User: Which surface of ribosomal protein L22 (50S subunit, Microgenomates group) does this minibinder cover?

Target: MKISAKASFIPVSPRKLRLITDAVKNLSIDMAIAQLKLLPKAAGSIILKVIQQAVANAKNNFKLSPADLKIESLVIGEGPRSKRSDRHAHGSRFGGGVRHKRTAHVILQLSTKNGTKS

Starting binder: MKLIEKIDKILENEFPILKPRIRKGVDEDGNPVYLLRNLKFVFYPDGKLRVIDSNGTEAEMEEDEAEEAVLKIFKNIREKVLEELSQ

A model of the two together, with the target as the first chain:
């Protein structure tokens, strides 16, 4: 069984998020949560929330405990490029140029340990 | 027997209280879909089952896991329904 959870349109650069996900993606769920709680940054909190949401949904919907689950993948996708920071004054509000707002998607897959541990 | 036919028998025999609460349909690819409370069950021709909750969390499982997983889900939902009716 694979359980997927996603957080979309995160206003944090994909590279910053990947530094964190690369550090925790190979850990057990309990260890990943513990490490992320020690990070004082918003990017860590976002990833923590996605993991906790997936674990809670696995427990509530499928009666799976965190001990039965492992991180199958934890991937950062680049979100849609958007420059719509202000819709009212496109030409009159430009002081020096258009800035692209970087967004990211956090994509988590958990799997049951049953099929991968023998 | 197909997974969806096994699930229909389980509903009838063990979970009659859930049977009228299920809405049936098909997705855009023609796969049968059951809706039950906040969950959508998608039944694939190869026996895979996908369960999607209203928050977008998805579980995908192979045929050999699917029947047991659905039994666990139905037991949990029946408990919630019975608690609501006891109010």
């Amino acid at each position: 069984m694979k359980i997927s959870a996603k957080a979309s349109f995160i206003p944090v650069s994909p590279r910053k998020l990947r530094l964190i996900t690369d550090a925790v993606k190979n850990l057990s769920i309990d260890m990943a949560i513990a490490q992320l709680k020690l990070l004082p940054k918003a990017a860590g909190s976002i990833i923590l929330k996605v993991i906790q949401q997936a674990v809670a949904n696995a427990k509530n919907n499928f009666k799976l405990s965190p001990a039965d689950l492992k991180i199958e993948s934890l991937v950062i996708g680049e979100g849609p490029r958007s420059k719509r920071s202000d819709r009212h004054a496109h030409g009159s509000r430009f002081g020096g140029g258009v800035r692209h707002k970087r967004t990211a998607h956090v994509i988590l897959q958990l799997s049951t340990k049953n099929g991968t541990k023998s | 027997m197909k997974l969806i036919e096994k699930i229909d028998k389980i509903l009838e025999n063990e979970f009659p209280i859930l049977k009228p609460r299920i809405r049936k349909g098909v997705d855009e690819d023609g796969n049968p879909v059951y809706l039950l409370r906040n969950l959508k069950f998608v039944f694939y021709p190869d026996g895979k089952l996908r369960v999607i909750d209203s928050n977008g969390t998805e579980a995908e499982m192979e045929e050999d896991e699917a029947e047991e997983a659905v039994l666990k889900i139905f037991k949990n939902i029946r408990e919630k329904v019975l608690e609501e009716l006891s109010q």

Reply: It covers the target's N-terminal strand and a neighboring helix end, around Asn57 to Lys63. Every structure and binding outcome here is computed rather than measured. Mutations always refer to the binder.

User: The first candidate changes aspartate 53 to glutamine, methionine 61 to tyrosine and alanine 69 to glutamine. The aspartate hydrogen-bonds target Asn57 and Asn61; the methionine rests against target Met1, which the alanine grazes. Which direction does binding move?

Reply: Downward, in the prediction. No reliable pose emerges; the larger side chains may crowd the interface.

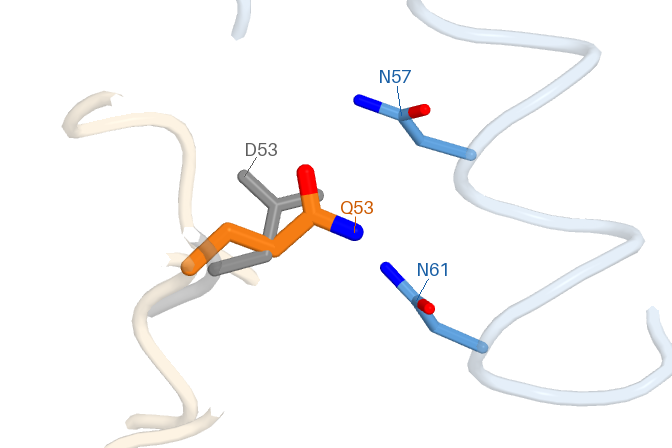
Aspartate 53 (gray) to glutamine (orange), overlaid on the earlier pose beside target Asn57 and Asn61 (blue). Throughout, dashed lines are the polar contacts of just the one model drawn; only those that persist from model to model count as bonds in the text.

User: Binder Ile73 contacts target Phe62. Does isoleucine 73 to leucine make a poorer binder?

Reply: No, a better predicted binder, and the new incumbent. Leucine reaches both target Asn61 and Phe62, while binder Met61 and Ala69 also meet that ring, suggesting snugger packing.

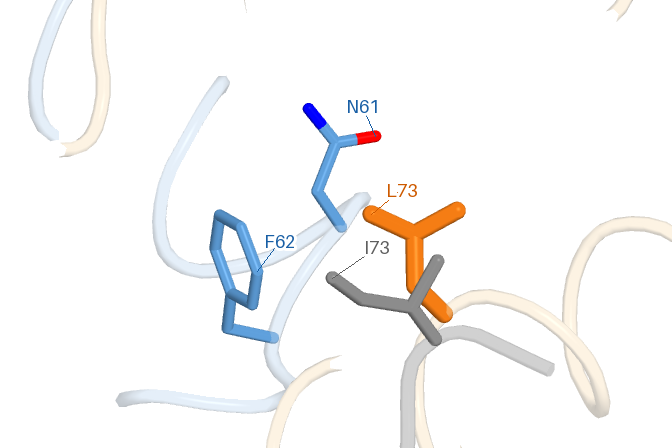
Isoleucine 73 to leucine, beside target Asn61 and Phe62.

User: Binder Ala59 also touches target Phe62. Should I prioritize alanine 59 to valine?

Reply: No, predicted binding falls. Valine adds target Met1 and Ile3, but binder Asn76 loses its hydrogen bond to target Asn60. Branching near the backbone may shift the fit.

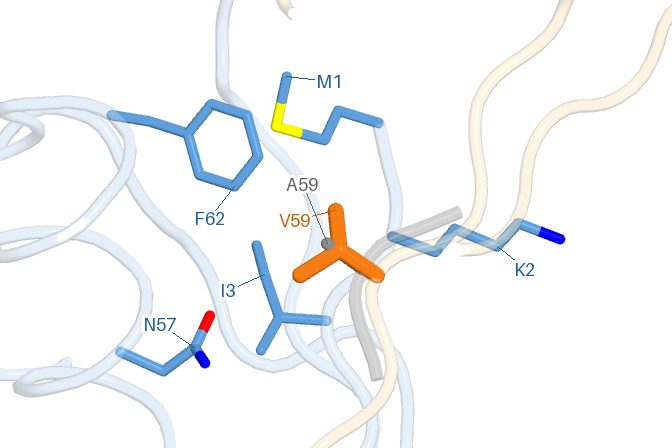
Alanine 59 to valine, beside target Met1, Ile3 and Phe62.

User: Where does binding go with threonine 57 to serine, alanine 59 to valine and alanine 69 to isoleucine? The threonine contacts target Gln53 and Asn57; both alanines touch Phe62.

Reply: Sharply downward, as modelled. Placement becomes uncertain, possibly from crowding around target Phe62.

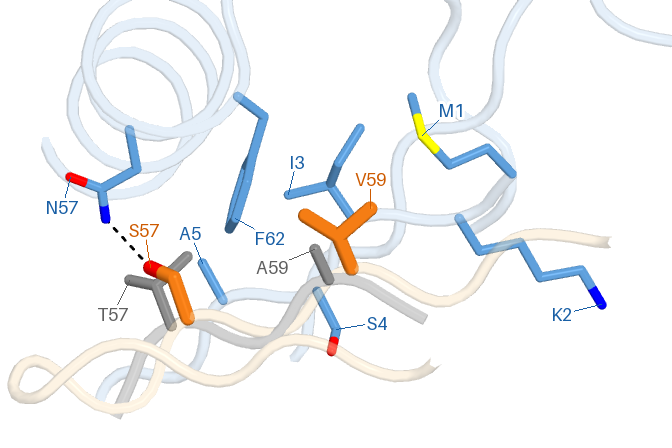
Threonine 57 to serine and alanine 59 to valine, near target Asn57 and Phe62.

User: Binder Asp53 hydrogen-bonds target Asn57. Is aspartate 53 to serine poorer than the incumbent?

Reply: No, it is predicted to be equivalent, and the incumbent stays. Serine keeps that bond, so a small polar group apparently suffices.

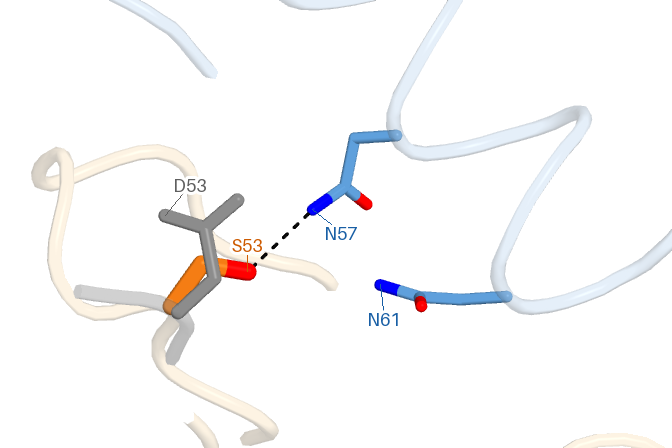
Aspartate 53 to serine, beside target Asn57 and Asn61.

User: Should I prioritize glutamate 60 to isoleucine with asparagine 76 to glutamine? The originals bond to the target backbone at Lys2 and Asn60, respectively.

Reply: No, expected binding falls. Without a dependable pose, neither mutation can be singled out.

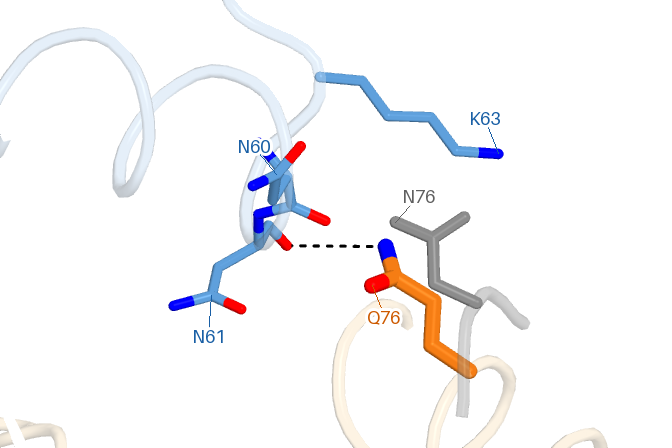
Asparagine 76 to glutamine, beside target Asn60, Asn61 and Lys63.

User: Binder Lys72 only brushes target Asn61 and Phe62. Which way does lysine 72 to histidine move binding?

Reply: Steeply downward, in the prediction. The complex has no settled arrangement, which such light contacts do not explain.

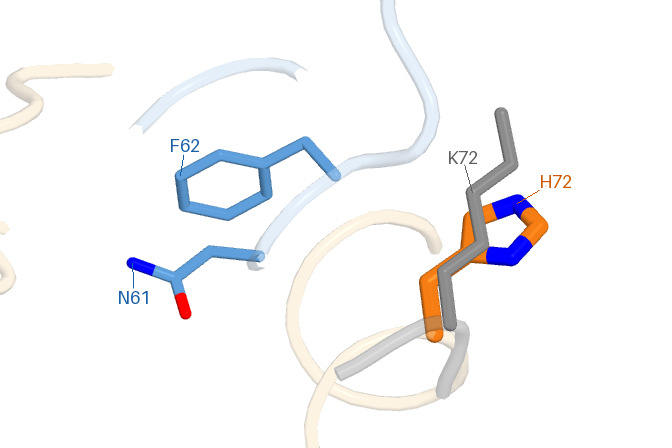
Lysine 72 to histidine, beside target Asn61 and Phe62.

User: Consider lysine 48 to serine, leucine 73 to isoleucine and asparagine 76 to aspartate. The lysine lacks steady contact, the leucine touches target Asn61 and Phe62, and the asparagine bonds to Asn60. Is this candidate poorer?

Reply: No, it is computed to be better and becomes the incumbent. Binder Asp76 forms a salt bridge with target Lys63, while binder Asn38, Leu39 and Asp53 engage target Asn61. Charge pairing plausibly helps, though no mutation is isolated.

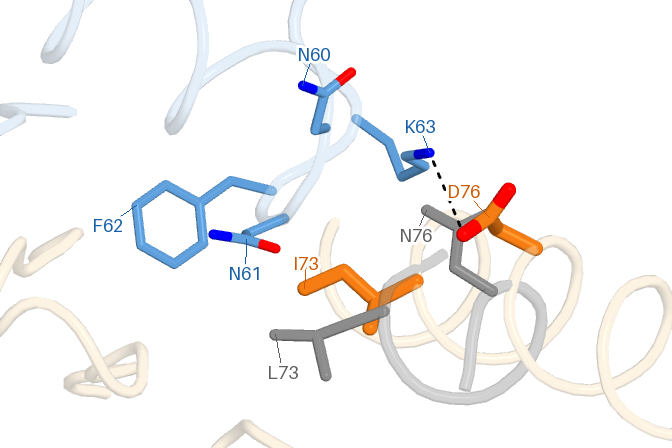
Asparagine 76 to aspartate and leucine 73 to isoleucine, near target Phe62 and Lys63.

User: Should I prioritize aspartate 53 to leucine, asparagine 55 to glutamine and alanine 69 to glutamine? The first two hydrogen-bond target Asn61 and Asn57, respectively; the alanine grazes Met1.

Reply: No, predicted binding falls greatly. Positions 53 and 69 gain packing, but both hydrogen bonds vanish, perhaps leaving the target's amides unsatisfied.

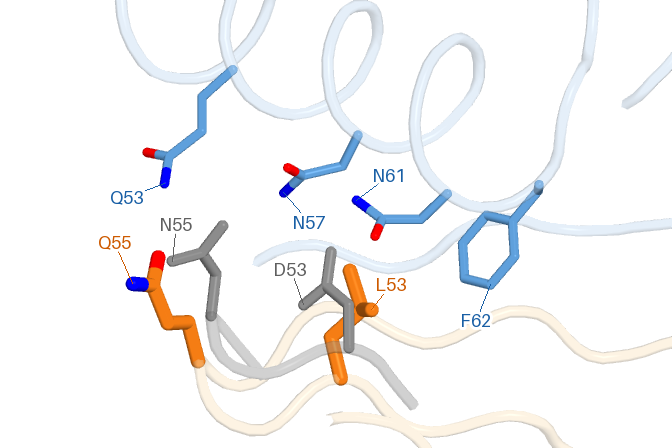
Aspartate 53 to leucine and asparagine 55 to glutamine, near target Asn57 and Asn61.

User: Where does binding move with asparagine 55 to aspartate and threonine 57 to valine? Both originals hydrogen-bond target Asn57, and the threonine also touches Phe62.

Reply: Upward, as modelled, so both carry forward. Aspartate keeps its bond, while valine lies against target Gln53 and Asn57. A charged acceptor and a strand-favoring side chain could each contribute.

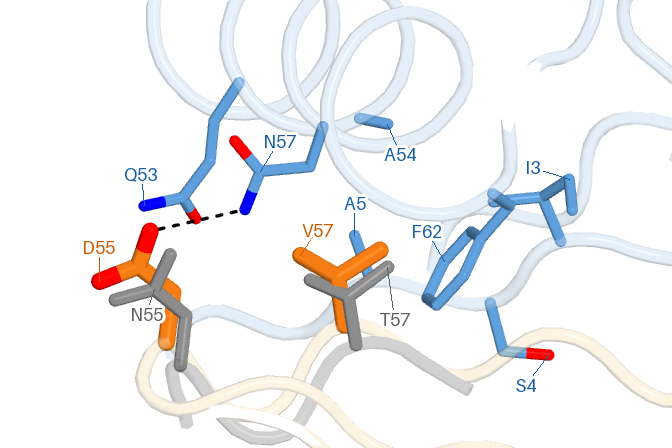
Threonine 57 to valine and asparagine 55 to aspartate, near target Gln53 and Asn57.

User: Take aspartate 55 to asparagine, glutamate 58 to tyrosine and lysine 72 to glutamate. Their present target partners are Asn57, Ser4's backbone and Lys63, respectively. Is this poorer?

Reply: Yes, far poorer by prediction. Backbone pairing survives, but positions 55 and 72 disengage and target Asn61 loses hydrogen bonds, suggesting a disrupted polar network.

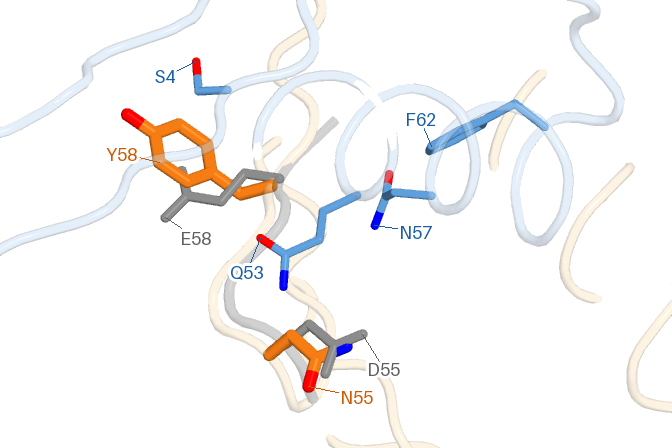
Glutamate 58 to tyrosine and aspartate 55 to asparagine, near target Ser4 and Asn57.

User: Binder Lys80 sits near target Lys63, another positive charge. Should I prioritize lysine 80 to tyrosine?

Reply: No, computed binding drops sharply. No trustworthy pose remains despite removing a possible repulsion; the contacts offer no explanation.

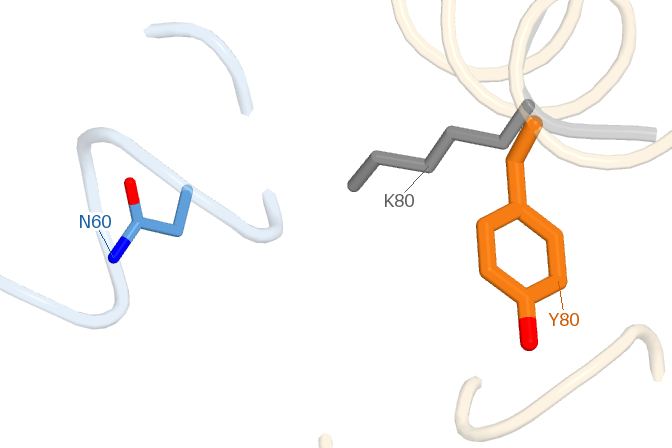
Lysine 80 to tyrosine, overlaid on the earlier pose near target Asn60.

User: Which direction follows aspartate 55 to valine with methionine 61 to leucine? The aspartate bonds to target Asn57; the methionine touches Met1.

Reply: Far downward, in the prediction. Leucine retains target Met1, but valine's side chain cannot hydrogen-bond, making it the likelier cause.

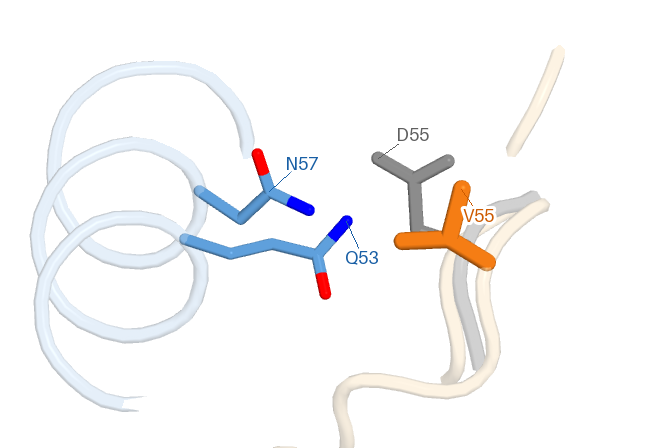
Aspartate 55 to valine, beside target Gln53 and Asn57.

User: Do asparagine 13 to aspartate, valine 57 to isoleucine and aspartate 76 to asparagine make a poorer binder? Position 13 lacks steady contact, the valine touches target Gln53 and Asn57, and position 76 pairs with Lys63.

Reply: Yes, a poorer predicted binder. Isoleucine trades target Gln53 for Ala5, and position 76 regains Asn60 but loses its salt bridge, a plausible cost.

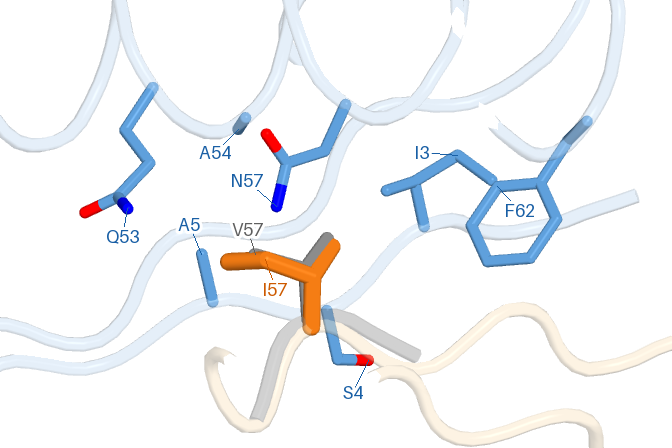
Valine 57 to isoleucine, beside target Ala5, Gln53 and Asn57.

User: Should I prioritize lysine 6 to arginine, glutamate 14 to arginine and isoleucine 77 to valine? None of these helical residues steadily touches the target.

Reply: No, expected binding falls steeply. The replacements make no steady contact either, so an effect on the binder's fold is only a guess.

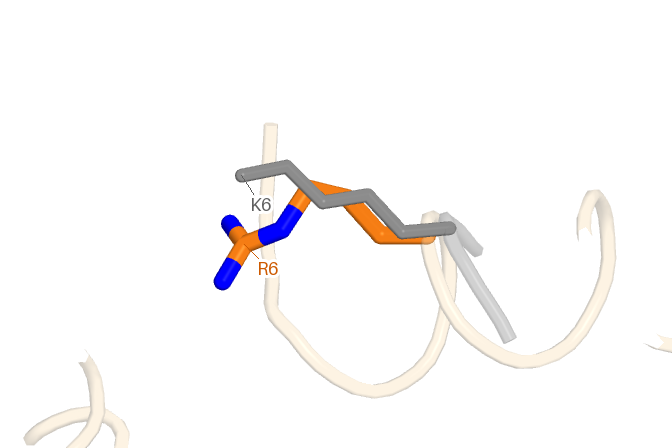
Lysine 6 to arginine, with no target residue nearby.

User: Where does binding go with isoleucine 17 to leucine, alanine 59 to leucine and aspartate 64 to serine? Only the alanine has a steady partner, target Phe62.

Reply: Upward, by prediction, giving a new incumbent. Binder Leu59 spans target Met1, Ile3 and Phe62, probably filling that hydrophobic patch, although the other mutations may contribute.

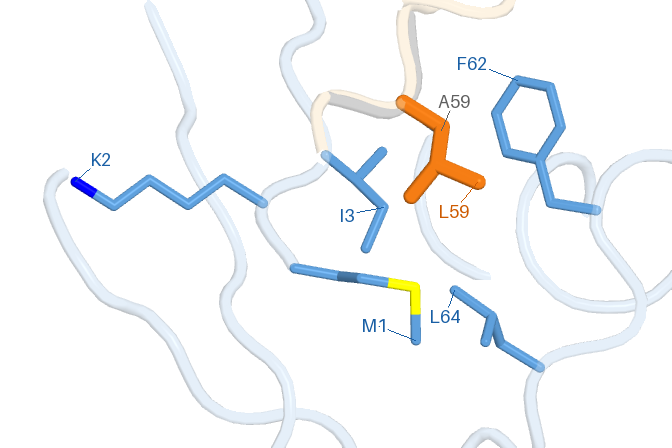
Alanine 59 to leucine, beside target Met1, Ile3 and Phe62.

User: Is valine 57 to leucine, glutamate 58 to aspartate and leucine 59 to methionine a poorer combination? These strand residues meet target Gln53 and Asn57, Ser4's backbone, and that hydrophobic patch, respectively.

Reply: Yes, much poorer as modelled. The binder cannot be placed reliably. Aspartate generally suits strands badly, so backbone pairing may suffer.

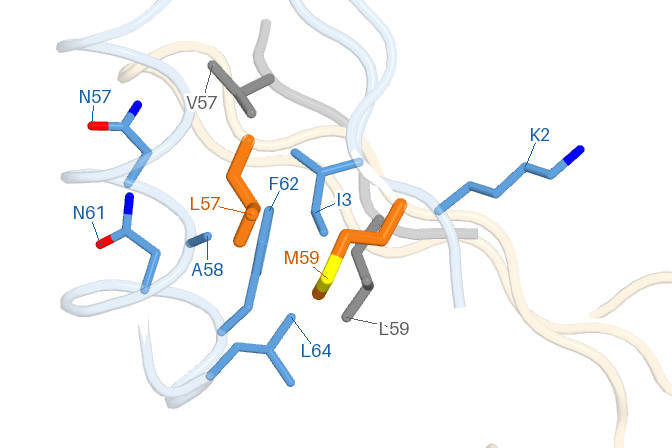
Leucine 59 to methionine and valine 57 to leucine, overlaid on the earlier pose near target Ile3, Asn57 and Phe62.

User: Should I prioritize leucine 59 to alanine alone, where leucine touches target Met1, Ile3 and Phe62?

Reply: No, predicted binding falls. Alanine keeps only target Phe62, supporting leucine's own contribution. Valine reaches the same residues as leucine yet loses in an earlier background, so shape probably matters too.

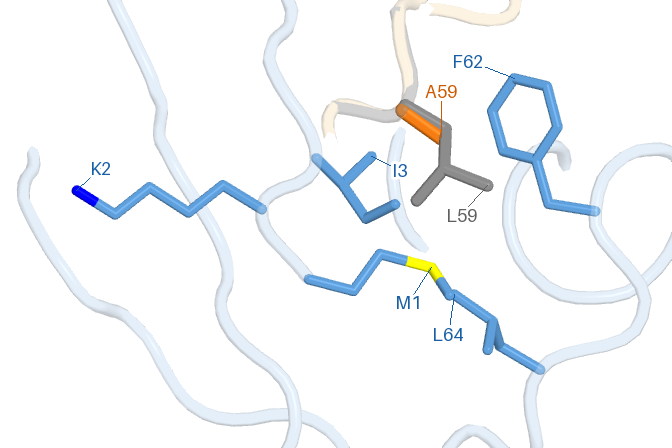
Leucine 59 to alanine, beside target Met1, Ile3 and Phe62.

User: Which design is best overall, and what does this target want?

Reply: The incumbent, with a confidently modelled interface and far better predicted binding than the start: MKLIEKIDKILENEFPLLKPRIRKGVDEDGNPVYLLRNLKFVFYPDGSLRVIDSDGVELEMEESEAEEAVLKIFKDIREKVLEELSQ

It carries Leu17, Ser48, Asp55, Val57, Leu59, Ser64 and Asp76.

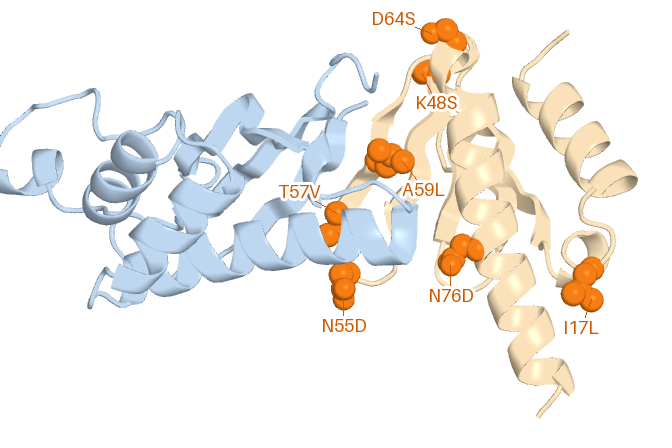
The final complex, with target pale blue, binder pale orange and changed side chains as orange spheres.

The predictions favor a binder strand whose backbone at 58 and 60 pairs with target Ser4 and Lys2. They favor hydrophobic cover for target Met1, Ile3 and Phe62, supplied by binder Val51, Leu59, Met61 and isoleucine or leucine at 73. Target Asn57 and Asn61 suit short hydrogen-bonding groups at binder 53 and 55, alongside valine at 57, while target Lys63 suits aspartate at 76.

They disfavor valine at 59, histidine at 72 and tyrosine at 80. Hydrophobic replacements at 53 or 55 and larger residues at 69 also look unfavorable, though that evidence comes only from combined mutations.